Sequence edits to a minibinder against a universal stress protein

The target is a universal stress protein from Weissella. Its site spans helices, strands and loops, with both hydrophobic and charged side chains.

Target sequence: MATESMNYKNILAPVDGSDISKRIVEKASAVAVRNNTRLDLLYVIDTNSLSGLAGMSISGDVVYQLVQDAEEKLAEYKALASKEGVSDVDIHVRFGSPKTVIARDFPADHDTELIMLGKSGLNALERLLVGSVTAFVIQNATVDVLIVQ

Starting binder, 94 residues: SSKEESEALLSLIDSLEEAAKNGASPEELAAMVQDFLKKNPSLKTVFPFANPESSPDPEEENAKLEALLKAVDAVDFVLYIKANALDFIKYKNQ

Computed backbone of the complex, before any changes:
Amino acid sequence: MATESMNYKNILAPVDGSDISKRIVEKASAVAVRNNTRLDLLYVIDTNSLSGLAGMSISGDVVYQLVQDAEEKLAEYKALASKEGVSDVDIHVRFGSPKTVIARDFPADHDTELIMLGKSGLNALERLLVGSVTAFVIQNATVDVLIVQ
Amino acid sequence: SSKEESEALLSLIDSLEEAAKNGASPEELAAMVQDFLKKNPSLKTVFPFANPESSPDPEEENAKLEALLKAVDAVDFVLYIKANALDFIKYKNQ
């Protein structure tokens, strides 16, 4: 029986609070429920956002608030995944470059086997615009990638 | 082992917090992390700014780190390191 060869130990679903993130979490939850797979929800706080504030005074309150905001968004997505029936869902906040954290760093240190990403295109036909993070992950990830339309 | 890695990361966090309290600059704290990673190469993916293998343009990555270090104080830098370390530790203790 060849039907069991695609069991994933876990699924990485990066989220950023956009409407596309909700679709990604819903699809990832369906896959996780069907396959009894762990779901890792990840919010990457882009360190370029912090470095773009060079020349401005940044207090620890700003960095703390960024973490709090990420955790609040992740808690909402965790609640959604649990409502969809996922029994093993965890939330993660990481700082870094979203491209490299999602494509390489998080999968390497969390043993990710599948990455699920959305397409951030404006045209749904054959000429969909693919977001820069999604394009990078497709080109550079060493694990399976599934694009949620 | 994963226990040893987690203990090393917790020790690093404690050292960074103490150094920050004693007036260490973000640059000095970053150097502590880089020295830690030389001694703990398996943990390089936990701290992307110190991962030379991941960027097709290492000079761009170093410039981003330098800009970040000018933008944040020591407390913010330690929070950044702590967030990534605690995420890794949480996974390994499951």

However plausible they look, all structures and binding effects here are computed, not measured. Each step edits the parent sequence, meaning the best design so far.

1. Binder Asp76, in helix 4, hydrogen-bonds to the target's Gly60 backbone and touches Val63. Is D76A an upgrade? Yes, a predicted upgrade, and it is kept. Ala76 rests on target Ser59, binder Asp73 gains a backbone hydrogen bond with target Ile58, and binder Val75 meets Gly60. A smaller side chain probably lets this target loop settle closer.

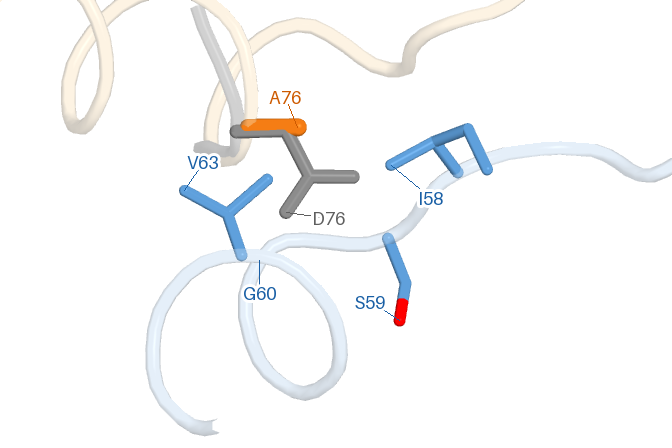
D76A, with the old side chain gray, the new one orange, and target Ile58, Ser59, Gly60 and Val63 blue. Here and below, any dashes link polar atoms that lie close in one sampled model; a bond that most other predictions lack is treated as absent in the text.

2. Binder Lys64, in helix 3, leans on target Asn48. So if I introduce K64S, does binding go down? No, predicted binding holds steady, and the parent sequence stays. Ser64 hydrogen-bonds to Asn48, apparently an even trade for the lost packing.

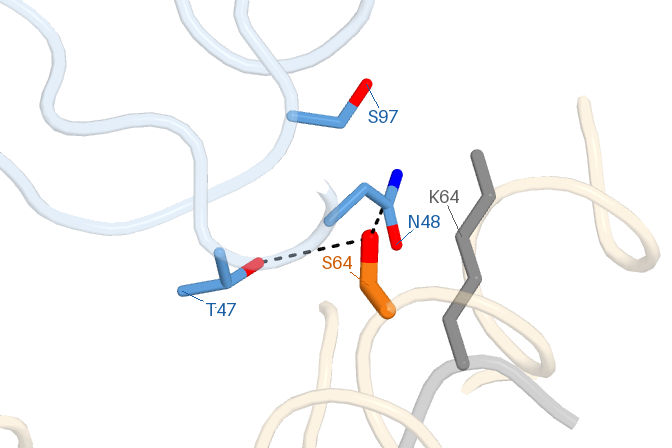
K64S beside target Thr47, Asn48 and Ser97.

3. Binder Asp87, in helix 4, hydrogen-bonds to target His92 and His110 and forms a salt bridge with Arg94. Compare the D87N variant with the parent sequence: which is predicted to bind more tightly? The parent, by far. The variant has no reliable placement on the target. Asparagine keeps the shape but drops the charge, so the charge likely matters.

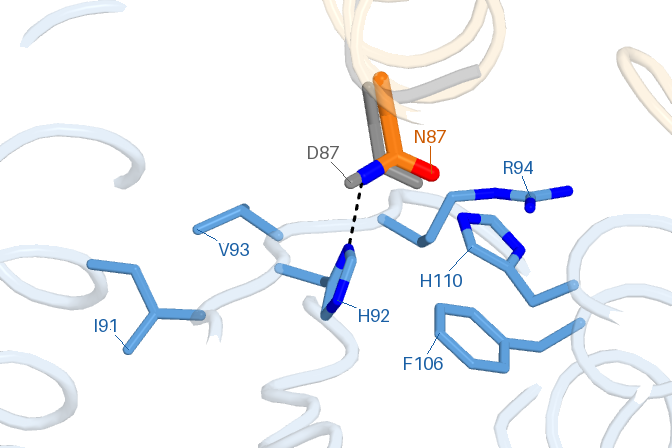
D87N among target His92, Arg94 and His110.

4. Binder Asn84, a turn earlier, lies against target Arg94 and hydrogen-bonds to the Phe95 backbone. Is N84Y an upgrade? No, a large predicted downgrade. The modelled complex becomes uncertain, perhaps because tyrosine cannot replace a compact amide's bond to the strand.

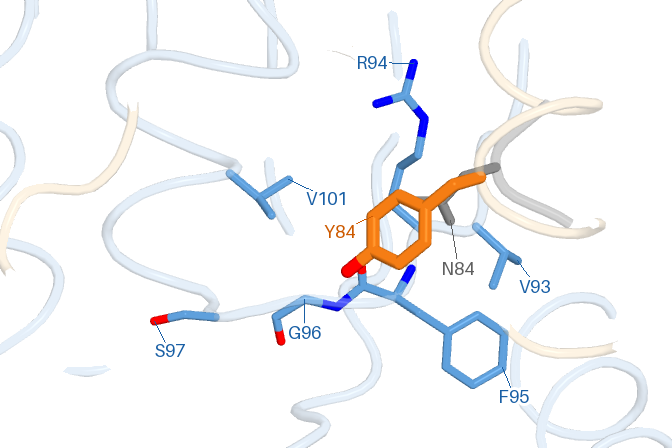
N84Y laid onto the parent's pose, near target Arg94, Phe95 and Gly96.

5. Binder Asp73, in the loop before helix 4, pairs backbones with target Ile58 and touches Ser59. If I introduce D73L, does binding go down? Yes, predicted binding drops steeply, and no trustworthy arrangement emerges. Leucine has the same backbone groups, so aspartate's side chain may help shape the loop for pairing.

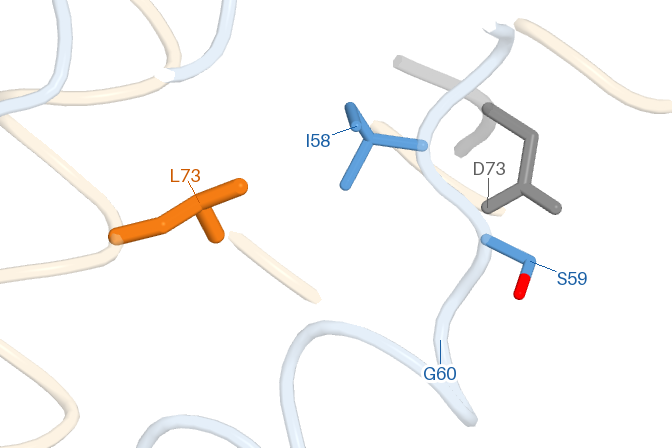
D73L laid onto the parent's pose, beside target Ile58, Ser59 and Gly60.

6. N84R replaces the binder asparagine that contacts target Arg94 and the Phe95 backbone. Which is expected to bind more tightly, variant or parent? The parent, by a wide margin. The variant cannot be placed with confidence. Arginine probably forfeits the backbone bond, and would bring positive charge near Arg94.

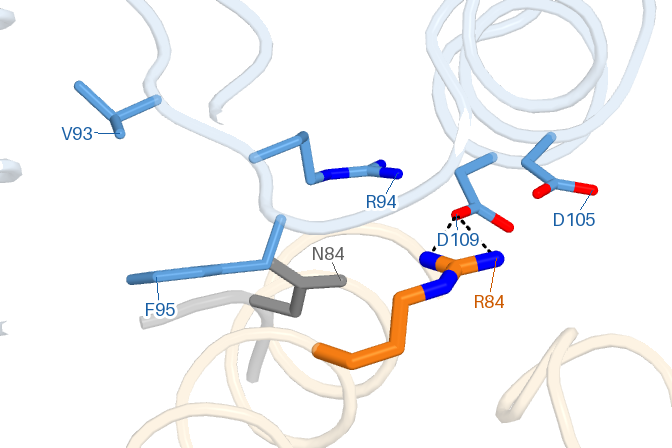
N84R near target Arg94, Phe95, Asp105 and Asp109.

7. Binder Ala76 sits against target Ser59. Is A76I an upgrade? No, a severe downgrade in the prediction. There are no dependable contacts to inspect, but branched isoleucine plausibly crowds the target loop.

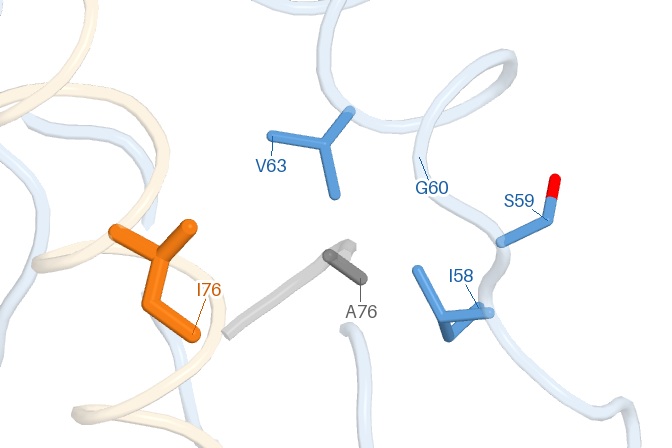
A76I laid onto the parent's pose, against target Ser59, Gly60 and Val63.

8. If I instead introduce A76M, putting a flexible chain where alanine meets target Ser59, does binding go down? Yes, computed binding falls sharply. The binder's position is again uncertain, suggesting that flexibility cannot make up for bulk here.

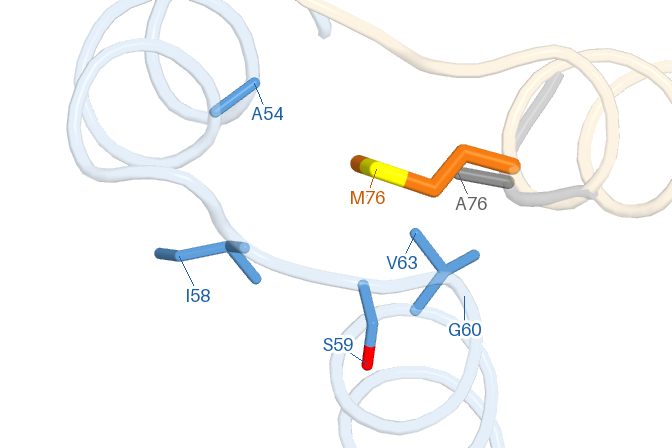
A76M near target Ala54, Ile58, Ser59 and Val63.

9. Binder Phe88, in helix 4, rests on target Asp109. Compare F88H with the parent sequence: which binds more tightly? Neither; their predictions look equivalent, so phenylalanine stays. His88 adds a hydrogen bond to Asp109, but binder Thr45 loses its own, and binder Asp87 comes near that like charge. These effects may cancel.

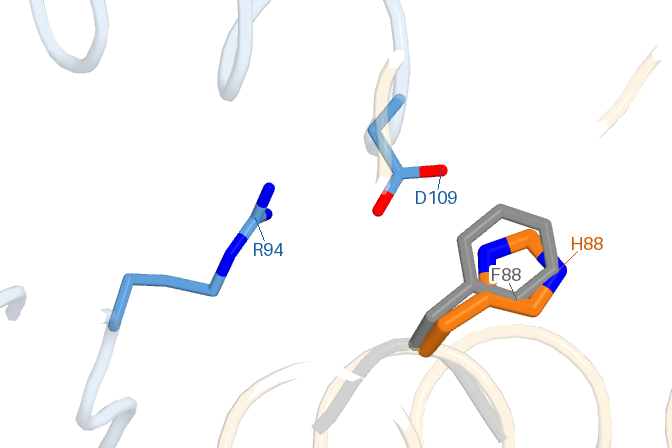
F88H beside target Arg94 and Asp109.

10. N84L puts a similarly sized side chain where binder Asn84 meets target Arg94 and Phe95. Is it an upgrade? No, a major predicted downgrade, with no convincing complex. Leucine's side chain cannot hydrogen-bond, so matching asparagine's size seems insufficient without its amide.

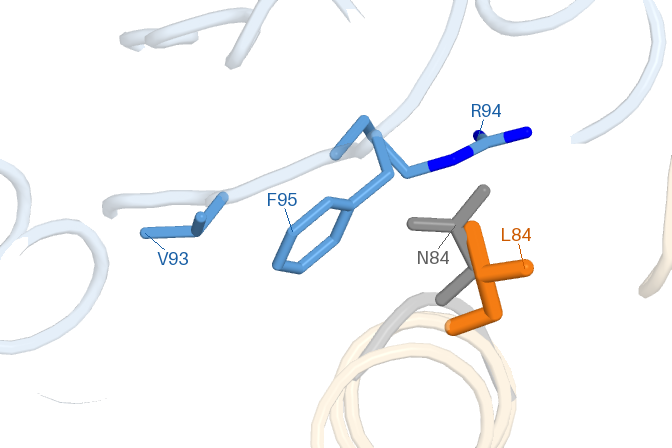
N84L beside target Val93, Arg94 and Phe95.

11. Binder Ala71, in helix 3, touches target Ser51 and pairs backbones with Ile58. So if I introduce A71I, does binding go down? No, it is predicted to hold steady, and alanine stays. Ile71 keeps those contacts and adds packing against target Leu50 and Ile58. The contacts do not explain why this brings no gain.

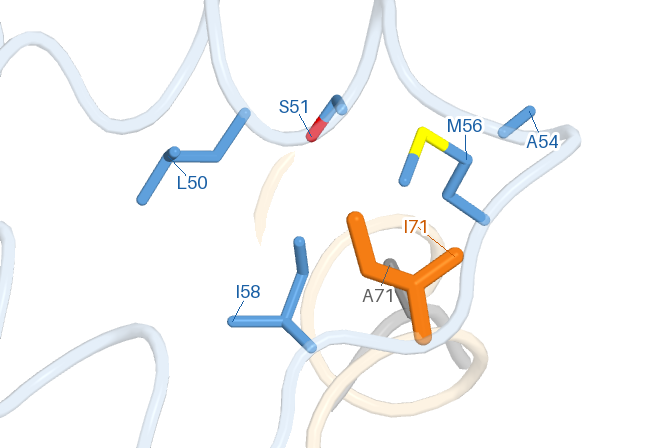
A71I among target Leu50, Ser51 and Ile58.

12. Binder Leu79, in helix 4, presses against target Gly60 and Val63. Compare L79G with the parent sequence: which is predicted to bind more tightly? The L79G variant, by far, and it becomes the parent. Gly79 only grazes target Val63 and Phe95, but binder Phe49 now reaches target Thr47, and binder Asn84 packs against Phe95. Removing leucine may let the surfaces seat better, outweighing glycine's usual cost in a helix.

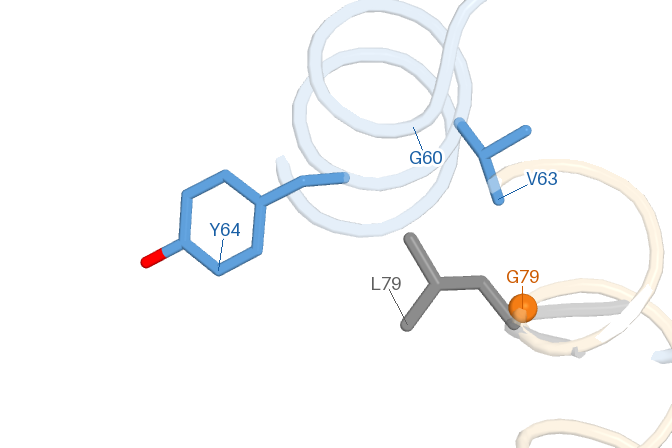
L79G opposite target Gly60, Val63 and Tyr64.

13. Next door, binder Tyr80 contacts target Thr47, Val63 and Phe95. Is Y80M an upgrade? Yes, a computed upgrade, and it is carried forward. Met80 keeps those partners and adds target Leu50, while binder Asp73 gains a hydrogen bond to the target's Gly60 backbone. Flexible, nonpolar methionine probably fits this largely hydrophobic patch better than a rigid ring.

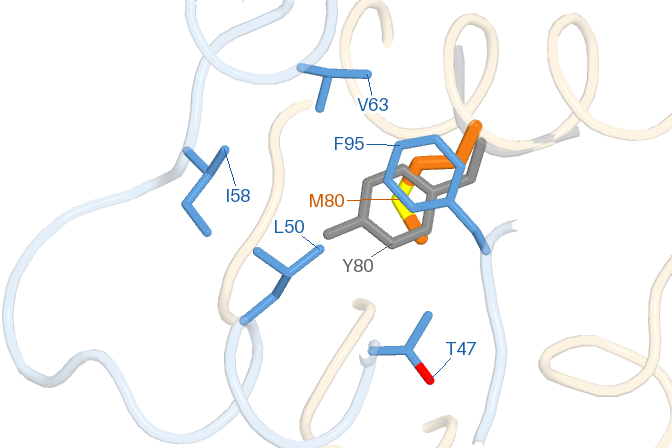
Y80M among target Thr47, Leu50, Val63 and Phe95.

14. Binder Asp73 now hydrogen-bonds with target Ser57, Ile58 and Gly60, besides touching Ser59. If I introduce D73Y, does binding go down? Yes, predicted binding drops heavily. Tyr73 lies against Ser57 and Ser59, but those hydrogen bonds are gone. As with leucine, losing the short polar side chain likely disturbs the pairing of the loops.

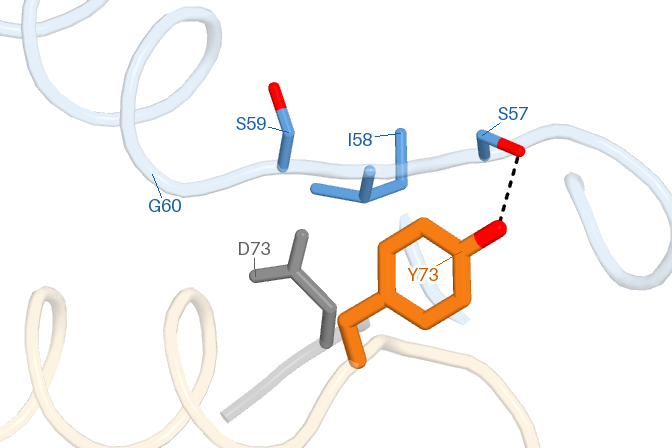
D73Y along target Ser57, Ile58, Ser59 and Gly60.

15. F88Y adds a hydroxyl to the binder ring that rests on target Asp109. Which binds more tightly, this variant or the parent? Neither; they are modelled as about equal, and the parent stands. Tyr88 lies against Asp109 just as phenylalanine does, so the hydroxyl apparently adds little.

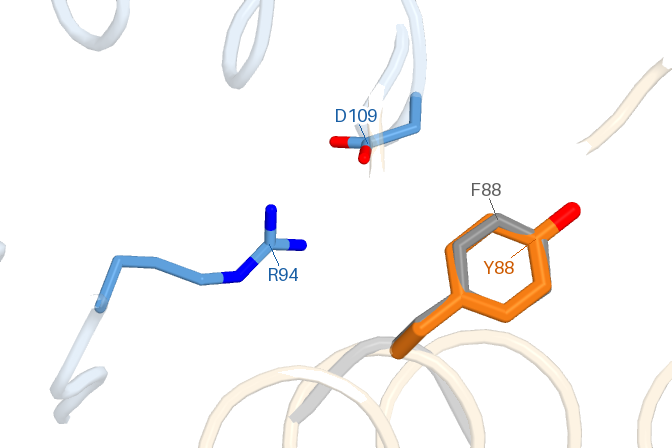
F88Y beside target Arg94 and Asp109.

16. In the current parent sequence, binder Asn84 touches target Arg94 and Phe95 and still bonds to the latter's backbone. Is N84L an upgrade in this setting? No, again a large predicted downgrade. The binder sits differently, with Leu84 merely brushing target Ile58. This supports the idea that the amide anchors helix 4 to the strand.

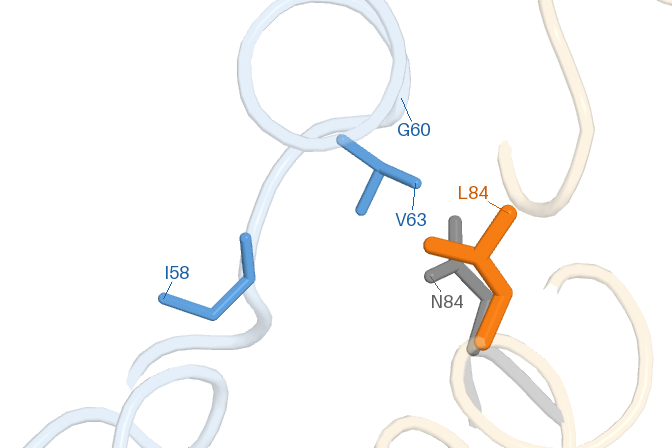
N84L with the old binder laid onto the new pose, near target Ile58, Gly60 and Val63.

The best design overall is D76A+L79G+Y80M, which ranks far above the start and has a confidently predicted interface.

Final sequence: SSKEESEALLSLIDSLEEAAKNGASPEELAAMVQDFLKKNPSLKTVFPFANPESSPDPEEENAKLEALLKAVDAVAFVGMIKANALDFIKYKNQ

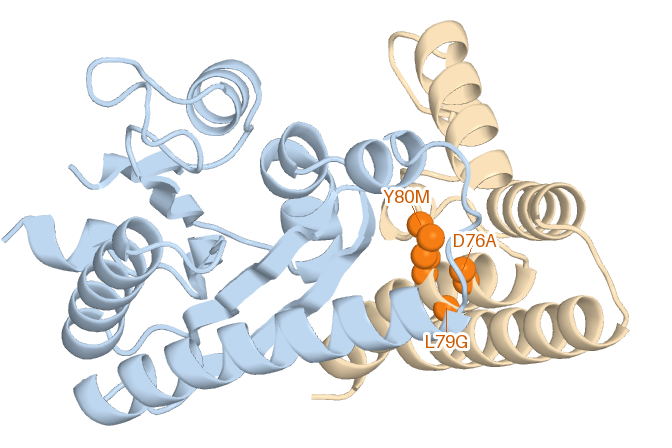
The final complex, with the target pale blue, the binder pale orange, and side chains that differ from the start as orange spheres.

What, then, does this target want? The predictions favor short polar anchors on the binder: negatively charged Asp87 facing target His92, Arg94 and His110; the Asn84 amide on the target's Phe95 backbone; and Asp73 along the target loop from Ser57 to Gly60. Between them, they favor flexible, hydrophobic Met80 against target Thr47, Leu50, Val63 and Phe95, with small residues nearby, alanine at binder position 76 and glycine at 79.

Binder positions 64, 71 and 88 tolerate the edits tried without predicted benefit, so an added contact is not necessarily a gain. The predictions argue against bulk at 76 or 79, removing the charge at 87, and trading Asp73 or Asn84 for larger or greasier side chains.